# Design review: a nanobody against an anti-sigma factor antagonist

Target, an anti-sigma factor antagonist from the Bacteroidota/Chlorobiota group (possibly a single domain of it): MMKHSGIKVFRIHNPRATSTIAPEFRTLLIDEINLHPNETIAIDFSKVDYIDSSFIGSLVAAYKEAMPKNVKIKLFGTQERVESTFESTKLYTLFEIYKNFTQLKSKLEE

Starting nanobody (VHH), 114 residues: QVQLQESGGGLVQAGGSLRLSCAASGSNLSNAFMGWYRQAPGKQREFVAISYGAIDIYAGSVKGRFTISRDNAKNTVYLQMNSLEPEDTAVYYCNVQLGSDRYWGQGTQVTVSA

Computed backbone of the complex, before any changes:
């Protein structure tokens, strides 16, 4: 059995990551970044089959907040449609994206 | 003025499962954070999981084994704990945050024997 060592995992359990949840997600993520600098946050997209510009904006805002706090934000579990959106918006240049949490853990920064 | 009633703790062998419940009372809890912390003997209280809107947040050490869920009609948060390990032994505390107010349950003991 695999143990998760010191990472907080944000799971989005709504199949659509859109403007209806983007503000609450942004607030939660930015609060975590500010309270726990120098740590890793993982975001679980495994239940998400659609993402819009509002949610993308929330991810970008979190990235900008994380940089000066040395917080690593890593994504995993993206489905094909969401992956296509990340490619077209070039989000992969900002975030490491993994197949699943097991892969993410195996690549933790040294 | 939120009151919390926890249940579901107990003794279980490693590999087993338990389900914790925390019923809360209050006027408008739909915008509340509801979740669980735990404290093992000799350790500080640590975060386990919390539910807020469409987002669940887990400590990495429990992700994949524990699932938080919520029944808003009953103002109740649940923690389904599977694949329990001796290291999960702790007092589990229900936590509700509503605005700037924070409420804690009395705690329920979970003991996982090898």
């Amino acid at each position: 059995m695999m143990k998760h060592s010191g990472i907080k995992v944000f799971r989005i359990h709504n199949p659509r990551a859109t403007s209806t949840i983007a503000p609450e997600f942004r607030t939660l993520l930015i609060d975590e970044i500010n309270l726990h600098p120098n740590e890793t946050i993982a975001i679980d997209f495994s239940k998400v089959d659609y993402i819009d510009s509002s949610f993308i904006g929330s991810l970008v805002a979190a990235y900008k907040e994380a940089m000066p706090k040395n917080v690593k934000i890593k994504l995993f579990g993206t489905q094909e449609r969401v992956e296509s959106t990340f490619e077209s918006t070039k989000l992969y240049t900002l975030f490491e994206i993994y197949k699943n949490f097991t892969q993410l853990k195996s690549k933790l920064e040294e | 003025q939120v009151q919390l009633q926890e249940s579901g703790g107990g003794l279980v062998q490693a590999g087993g499962s338990l389900r914790l419940s925390c019923a809360a009372s209050g006027s408008n809890l739909s915008n509340a954070f509801m979740g669980w912390y735990r404290q093992a003997p000799g350790k500080q209280r640590e975060f386990v999981a919390i539910s807020y809107g469409a987002i669940d947040i887990y400590a990495g050490s429990v992700k994949g084994r524990f699932t938080i869920s919520r029944d808003n009609a009953k103002n109740t948060v649940y923690l389904q704990m599977n694949s329990l390990e001796p290291e999960d032994t702790a007092v589990y505390y229900c936590n509700v945050q509503l605005g700037s107010d924070r409420y804690w349950g009395q705690g329920t003991q979970v003991t996982v024997s090898a």

Residues are numbered sequentially along each chain, without an antibody numbering scheme. None of these binders was made or assayed, so every structure and binding effect is a prediction.

The site combined a target strand, spanning K8 to I12, with a neighboring helix bearing E24, F25 and L28. The binder's CDR2 ran along the strand, and backbone hydrogen bonds paired binder A54, D56, Y58 and framework G60 with target H13, R11, V9 and I7, respectively. Binder F33, Y52 and I55 met the helix at L28, while framework F47 lay against target K8 and framework K63 formed a salt bridge with target D44.

## 1. A59G

With A59G in CDR2, predicted affinity fell sharply. Binder A59 had only grazed target I7, yet the glycine variant could not be placed reliably on the target. Position 59 sat between residues that hydrogen-bonded to the target backbone, so glycine's flexibility may have unsettled that pairing.

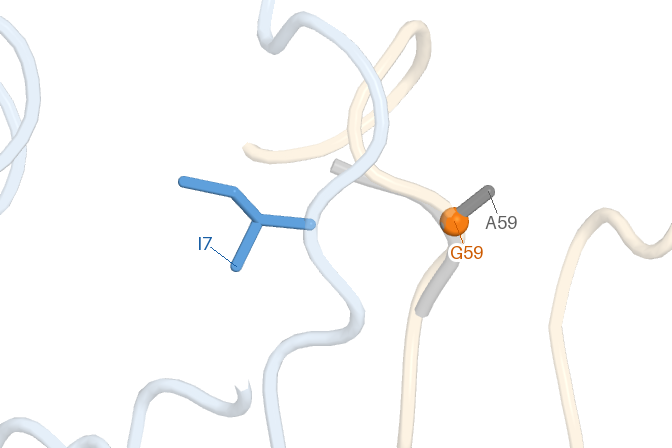
A59G laid onto the earlier design's pose near target I7, with the old side chain gray, the new one orange and target residues blue. Here and below, any dashes link polar atoms that lie close in one sampled model; the text follows the consensus of the predictions, so the two can differ.

## 2. I55T

The CDR2 mutation I55T was strongly disfavored by the calculation. Binder I55 had nestled among target I12, F25 and L28, where strand met helix, and with threonine no dependable binding mode emerged. Threonine keeps isoleucine's branching but is smaller and carries a hydroxyl, probably a poor match for this hydrophobic pocket.

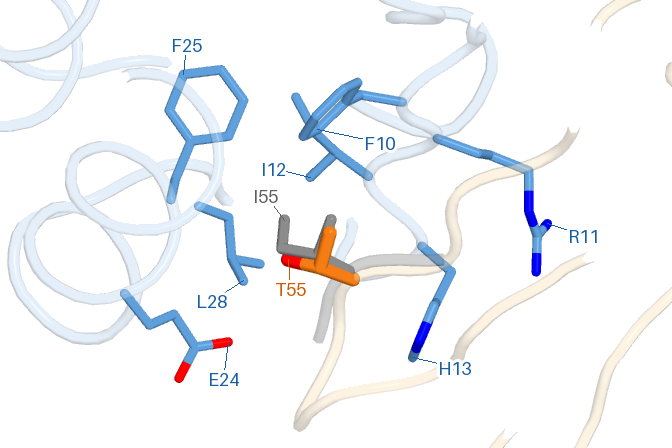
I55T overlaid on the earlier pose, with target residues including I12, F25 and L28.

## 3. I57M/Y58N

The CDR2 double variant I57M/Y58N was expected to be a much weaker binder, and its position on the target was uncertain. Binder I57 had rested on target K8 and F10, while Y58 had bonded to the V9 backbone and leaned against R11. Methionine is more flexible than isoleucine and asparagine offers far less surface than tyrosine, so either could have contributed.

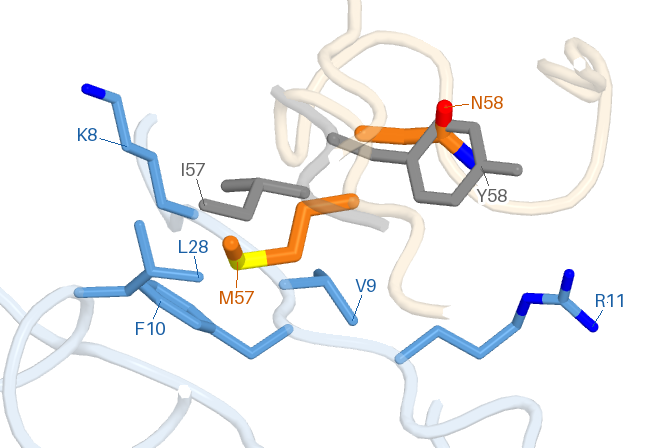
I57M/Y58N superimposed on the earlier pose beside target K8, V9, F10 and R11.

## 4. Y58D

Y58D on its own lowered predicted affinity greatly and left no credible complex. An aspartate might seem a natural partner for target R11, but it removed the ring that had lain against that arginine. Broad side-chain contact apparently mattered more here than an opposite charge.

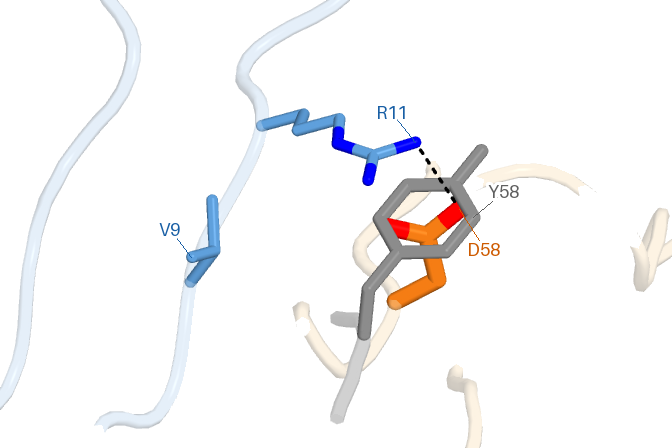
Y58D with target V9 and R11.

## 5. I55L

The calculation strongly disfavored I55L. Leucine matches isoleucine in size and hydrophobicity, yet the variant found no convincing placement. Together with the threonine result, this suggested that the pocket formed by target I12, F25 and L28 selected for shape as well as nonpolar character.

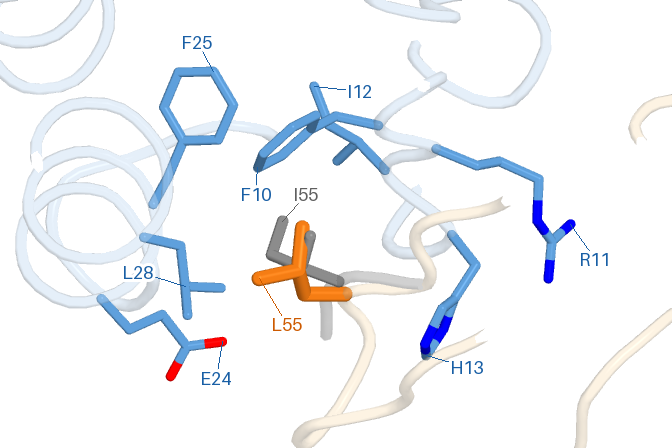
I55L set onto the earlier pose, with target residues including I12, F25 and L28.

## 6. G53Q

Predicted affinity dropped steeply with G53Q in CDR2. Binder G53 had hydrogen-bonded through its backbone to target H13, whereas the glutamine variant had no well-defined pose. Glycine allows backbone angles that strain other residues, so the loop may have needed that freedom, or simply lacked room for a side chain.

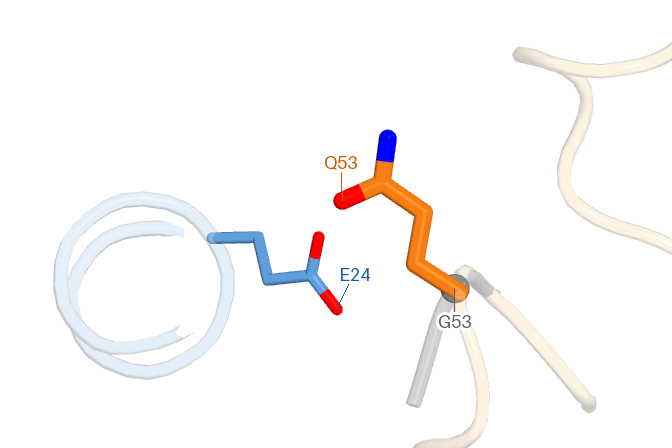
G53Q laid onto the earlier pose near target E24.

## 7. Y52D

Y52D, also in CDR2, was expected to bind far more weakly. Binder Y52 had leaned on target L28, and the aspartate variant could not be docked with any certainty. A short acid would cover that leucine poorly and bring negative charge near target E24, both plausible penalties.

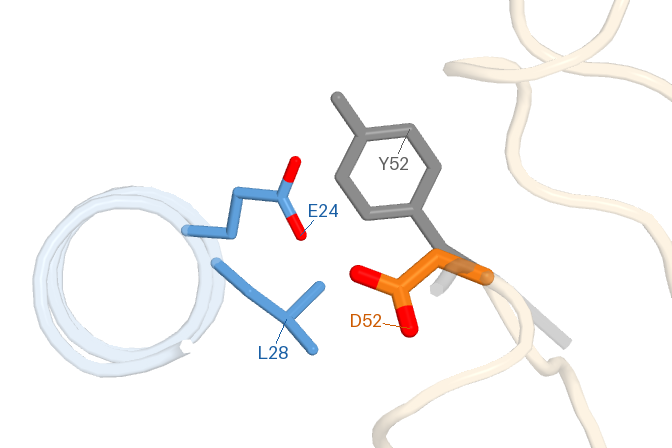
Y52D with target E24 and L28.

## 8. F33I

Predicted affinity rose with F33I in CDR1. The phenylalanine had pressed against target L28; isoleucine only brushed it, while binder I57 gained contact with the same leucine. The smaller side chain may have let CDR2 settle better against the helix. This variant became the best design so far, and I33 was carried forward.

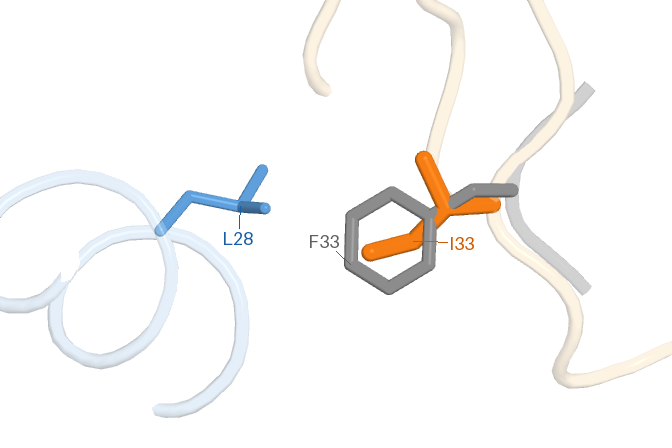
F33I beside target L28.

## 9. D101G

The CDR3 mutation D101G was disfavored by the calculation and was not kept. Neither aspartate nor glycine at binder position 101 made persistent contact with the target, so the contacts did not explain the result. An indirect effect on loop conformation was possible.

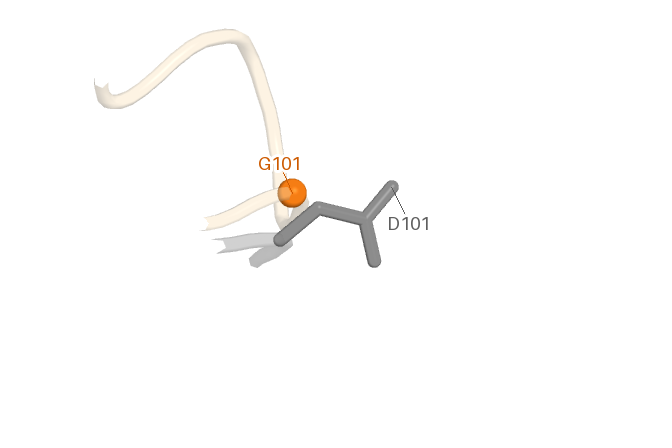
D101G, with no target residue close enough to be drawn.

## 10. A54N

A54N in CDR2 brought a large fall in predicted affinity. Binder A54 had touched target I21 and, besides pairing with the H13 backbone, had made further backbone hydrogen bonds to H13 and E24. Asparagine reached target N14 and retained most of this, but lost the additional bond to H13. Farther away, binder K63 lost its packing against target D44. The new contact apparently did not compensate for these disturbances.

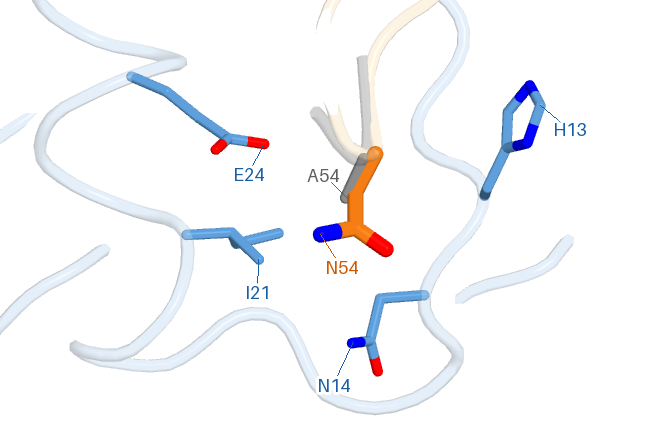
A54N among target H13, N14, I21 and E24.

## 11. I50L/L98W

Combining I50L in CDR2 with L98W in CDR3 gave a variant expected to be a stronger binder. Neither position touched the target consistently, before or after, so the contacts offered no explanation and neither mutation could be credited alone. They may have altered the binder's internal packing. Both joined I33 in the best design so far.

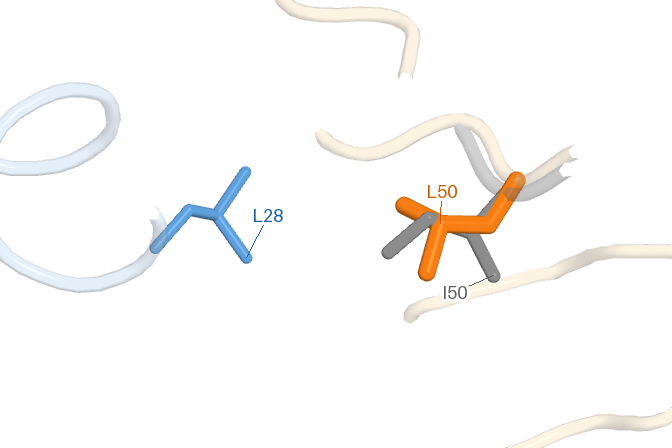
I50L near target L28.

## 12. I57L

Predicted affinity fell with I57L. Leucine kept isoleucine's contacts with target K8 and F10 and added V9, but lost L28. Binder L50 now met target L28, and binder I55 reached F10. Despite these additions the mutation was not retained; isoleucine, which branches closer to the backbone and favors extended conformations, may have suited the strand pairing better.

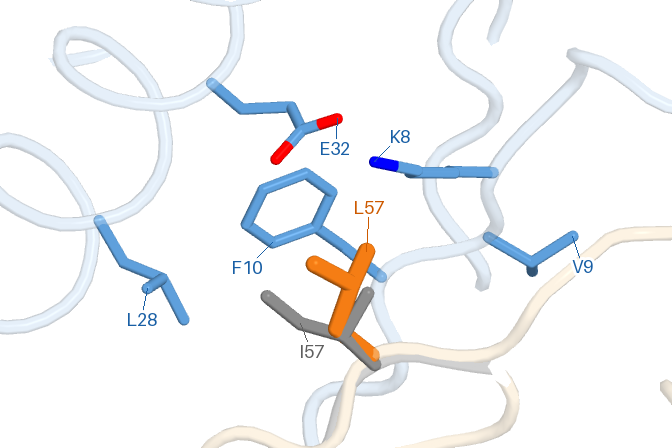
I57L with target K8, V9, F10, L28 and E32.

## 13. Y52I/I57F

Y52I/I57F was heavily disfavored by the calculation, which produced no trustworthy pose. In the best design so far, binder Y52 lay against target E24 and L28, and I57 against K8, F10 and L28. Shortening one side chain while enlarging the other could have spoiled the fit around L28, although their effects could not be separated.

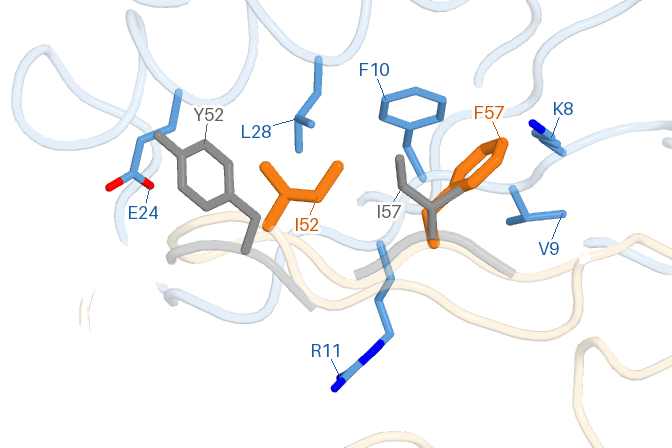
Y52I/I57F overlaid on the earlier pose, with target residues including K8, F10, E24 and L28.

## 14. A54N with L50 and W98 present

A54N, now added to the design carrying L50 and W98, was again expected to be a far weaker binder. Asparagine contacted target N14 and this time added a side-chain hydrogen bond to E24. However, the additional backbone bond to target H13 disappeared once more, and the binder shifted on the target. The new polar contact seemed to come at the expense of the loop's original seating.

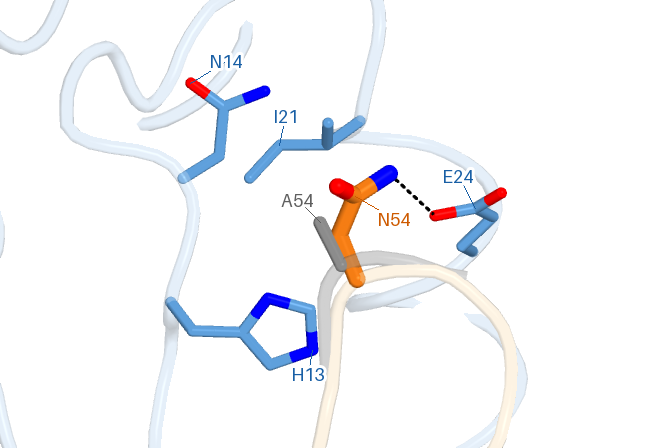
A54N with target H13, N14, I21 and E24.

## 15. A59P

A59P reduced predicted affinity severely, leaving the binding mode unresolved. Alanine's faint contact with target I7 hardly accounted for so large an effect. Since both flexible glycine and rigid proline were disfavored, binder position 59 probably served to hold the backbone in a shape that let Y58 and G60 pair with the target.

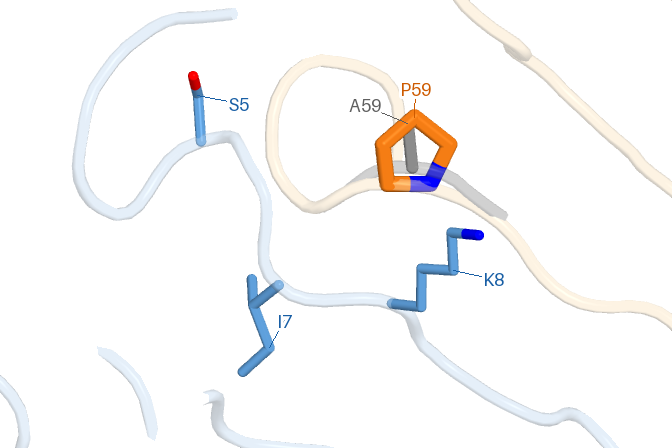
A59P superimposed on the earlier pose near target S5, I7 and K8.

## 16. A54I

The calculation disfavored A54I by a wide margin. Isoleucine kept the main-chain pairing with target H13 and rested against I21 and E24, but lost alanine's other backbone bonds to H13 and E24. Binder I55 gained target F10, while binder I57 left L28, Y58 left R11, and K63 approached the like-charged R11. The branched side chain appeared to disturb contacts well beyond its own position.

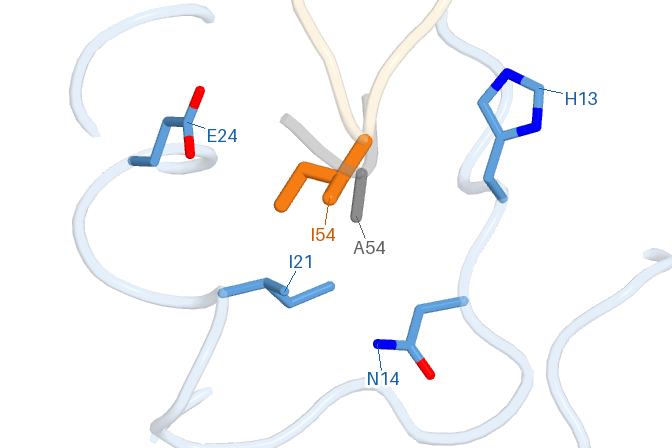
A54I surrounded by target H13, N14, I21 and E24.

## 17. Y52K

Y52K was favored by the calculation. Lysine preserved tyrosine's contacts with target E24 and L28 and added a salt bridge to E24. Its long hydrocarbon stem could cover the leucine while its charged tip met the glutamate, which would also explain why aspartate fared so differently. The gain came despite losing binder A54's backbone bond to target E24 and binder I57's contact with L28. K52 joined I33, L50 and W98 in the best design so far.

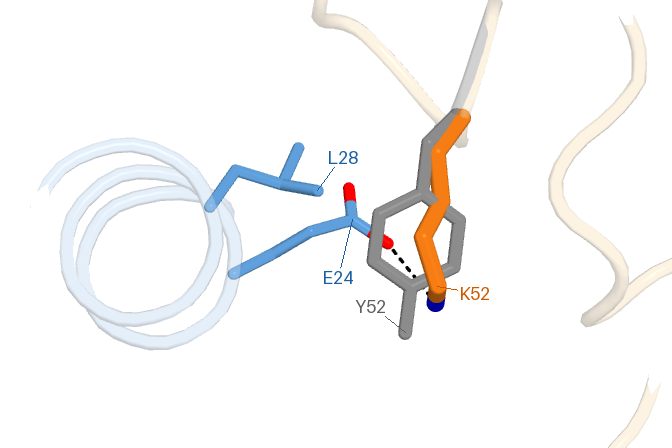
Y52K with target E24 and L28.

## 18. A54Y/Y58R

Predicted affinity declined with A54Y/Y58R, and neither mutation was kept. Binder Y54 preserved alanine's bonds to target H13 and spread over H13, N14 and I21. Binder R58 still paired with the target V9 backbone, but replaced tyrosine's contact with R11 with a like-charge encounter. Binder G53 lost its bond to target H13, and binder K63 traded packing against D44 for F76. Repulsion was a plausible cost, though neither mutation was isolated. The milder loss than with N54 or I54 suggested that size alone was not the issue at position 54.

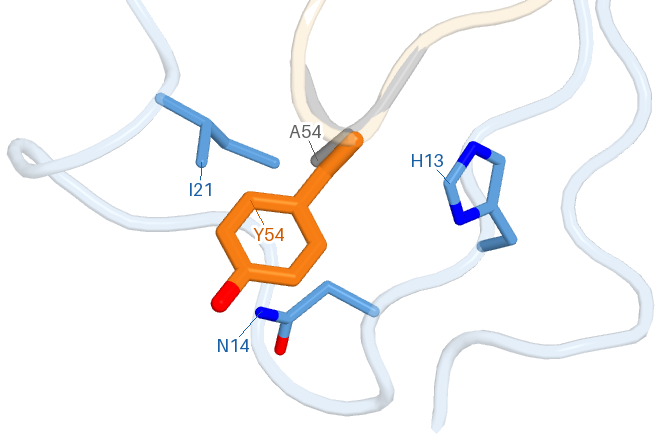
A54Y with target H13, N14 and I21.

## 19. D56S

The CDR2 variant D56S was expected to be a much weaker binder. Serine retained the backbone pairing with target R11 and a hydrogen bond to H13, but gave up aspartate's salt bridge and packing with R11. Binder G53 and A54 also lost backbone bonds to target H13, and binder K52 no longer rested against E24. The carboxylate thus seemed both to complement R11 and to steady the surrounding loop.

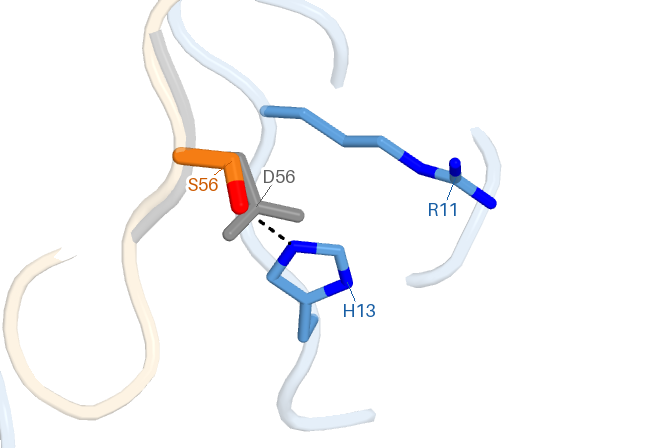
D56S beside target R11 and H13.

## The final design

The best design overall was variant 17, F33I/I50L/Y52K/L98W. Its predicted affinity was far higher than that of the starting nanobody, and its interface was modelled with confidence.

Final sequence: QVQLQESGGGLVQAGGSLRLSCAASGSNLSNAIMGWYRQAPGKQREFVALSKGAIDIYAGSVKGRFTISRDNAKNTVYLQMNSLEPEDTAVYYCNVQWGSDRYWGQGTQVTVSA

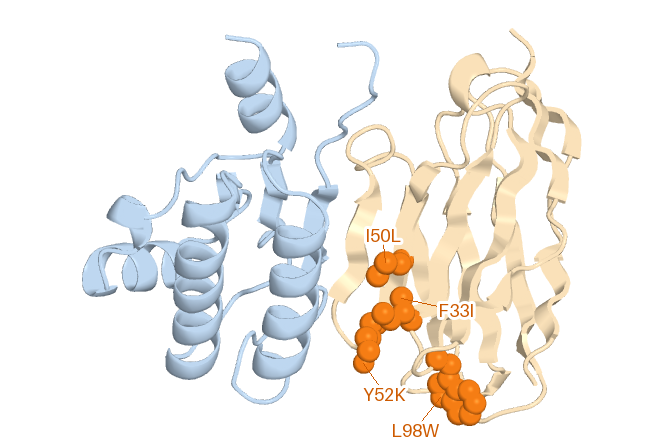
The whole final complex, with the target pale blue, the binder pale orange and the side chains that differ from the start as orange spheres.

## What this target wants from a binder

The predictions favored an intact backbone pairing from binder A54, D56, Y58 and G60 to target H13, R11, V9 and I7. Glycine at binder position 53 and alanine at 54 and 59 appeared to support it. Every replacement tried at these positions was disfavored, even when it added contacts.

For hydrophobic contact, the calculation preferred isoleucine at binder position 55, against target I12, F25 and L28, and at 57, against K8 and F10. Even leucine was a poor substitute. Around target R11, it favored an acid at binder position 56 and tyrosine at 58; variants with short polar residues or arginine at 58 did worse. At 52 it favored a long, positive side chain spanning target L28 and E24, and strongly disfavored aspartate.

Framework F47 and K63 remained in contact with target K8 and D44, respectively, but were never varied. At the margins, the predictions favored binder I33, the L50/W98 pair and keeping D101, although direct contacts explained little of those preferences.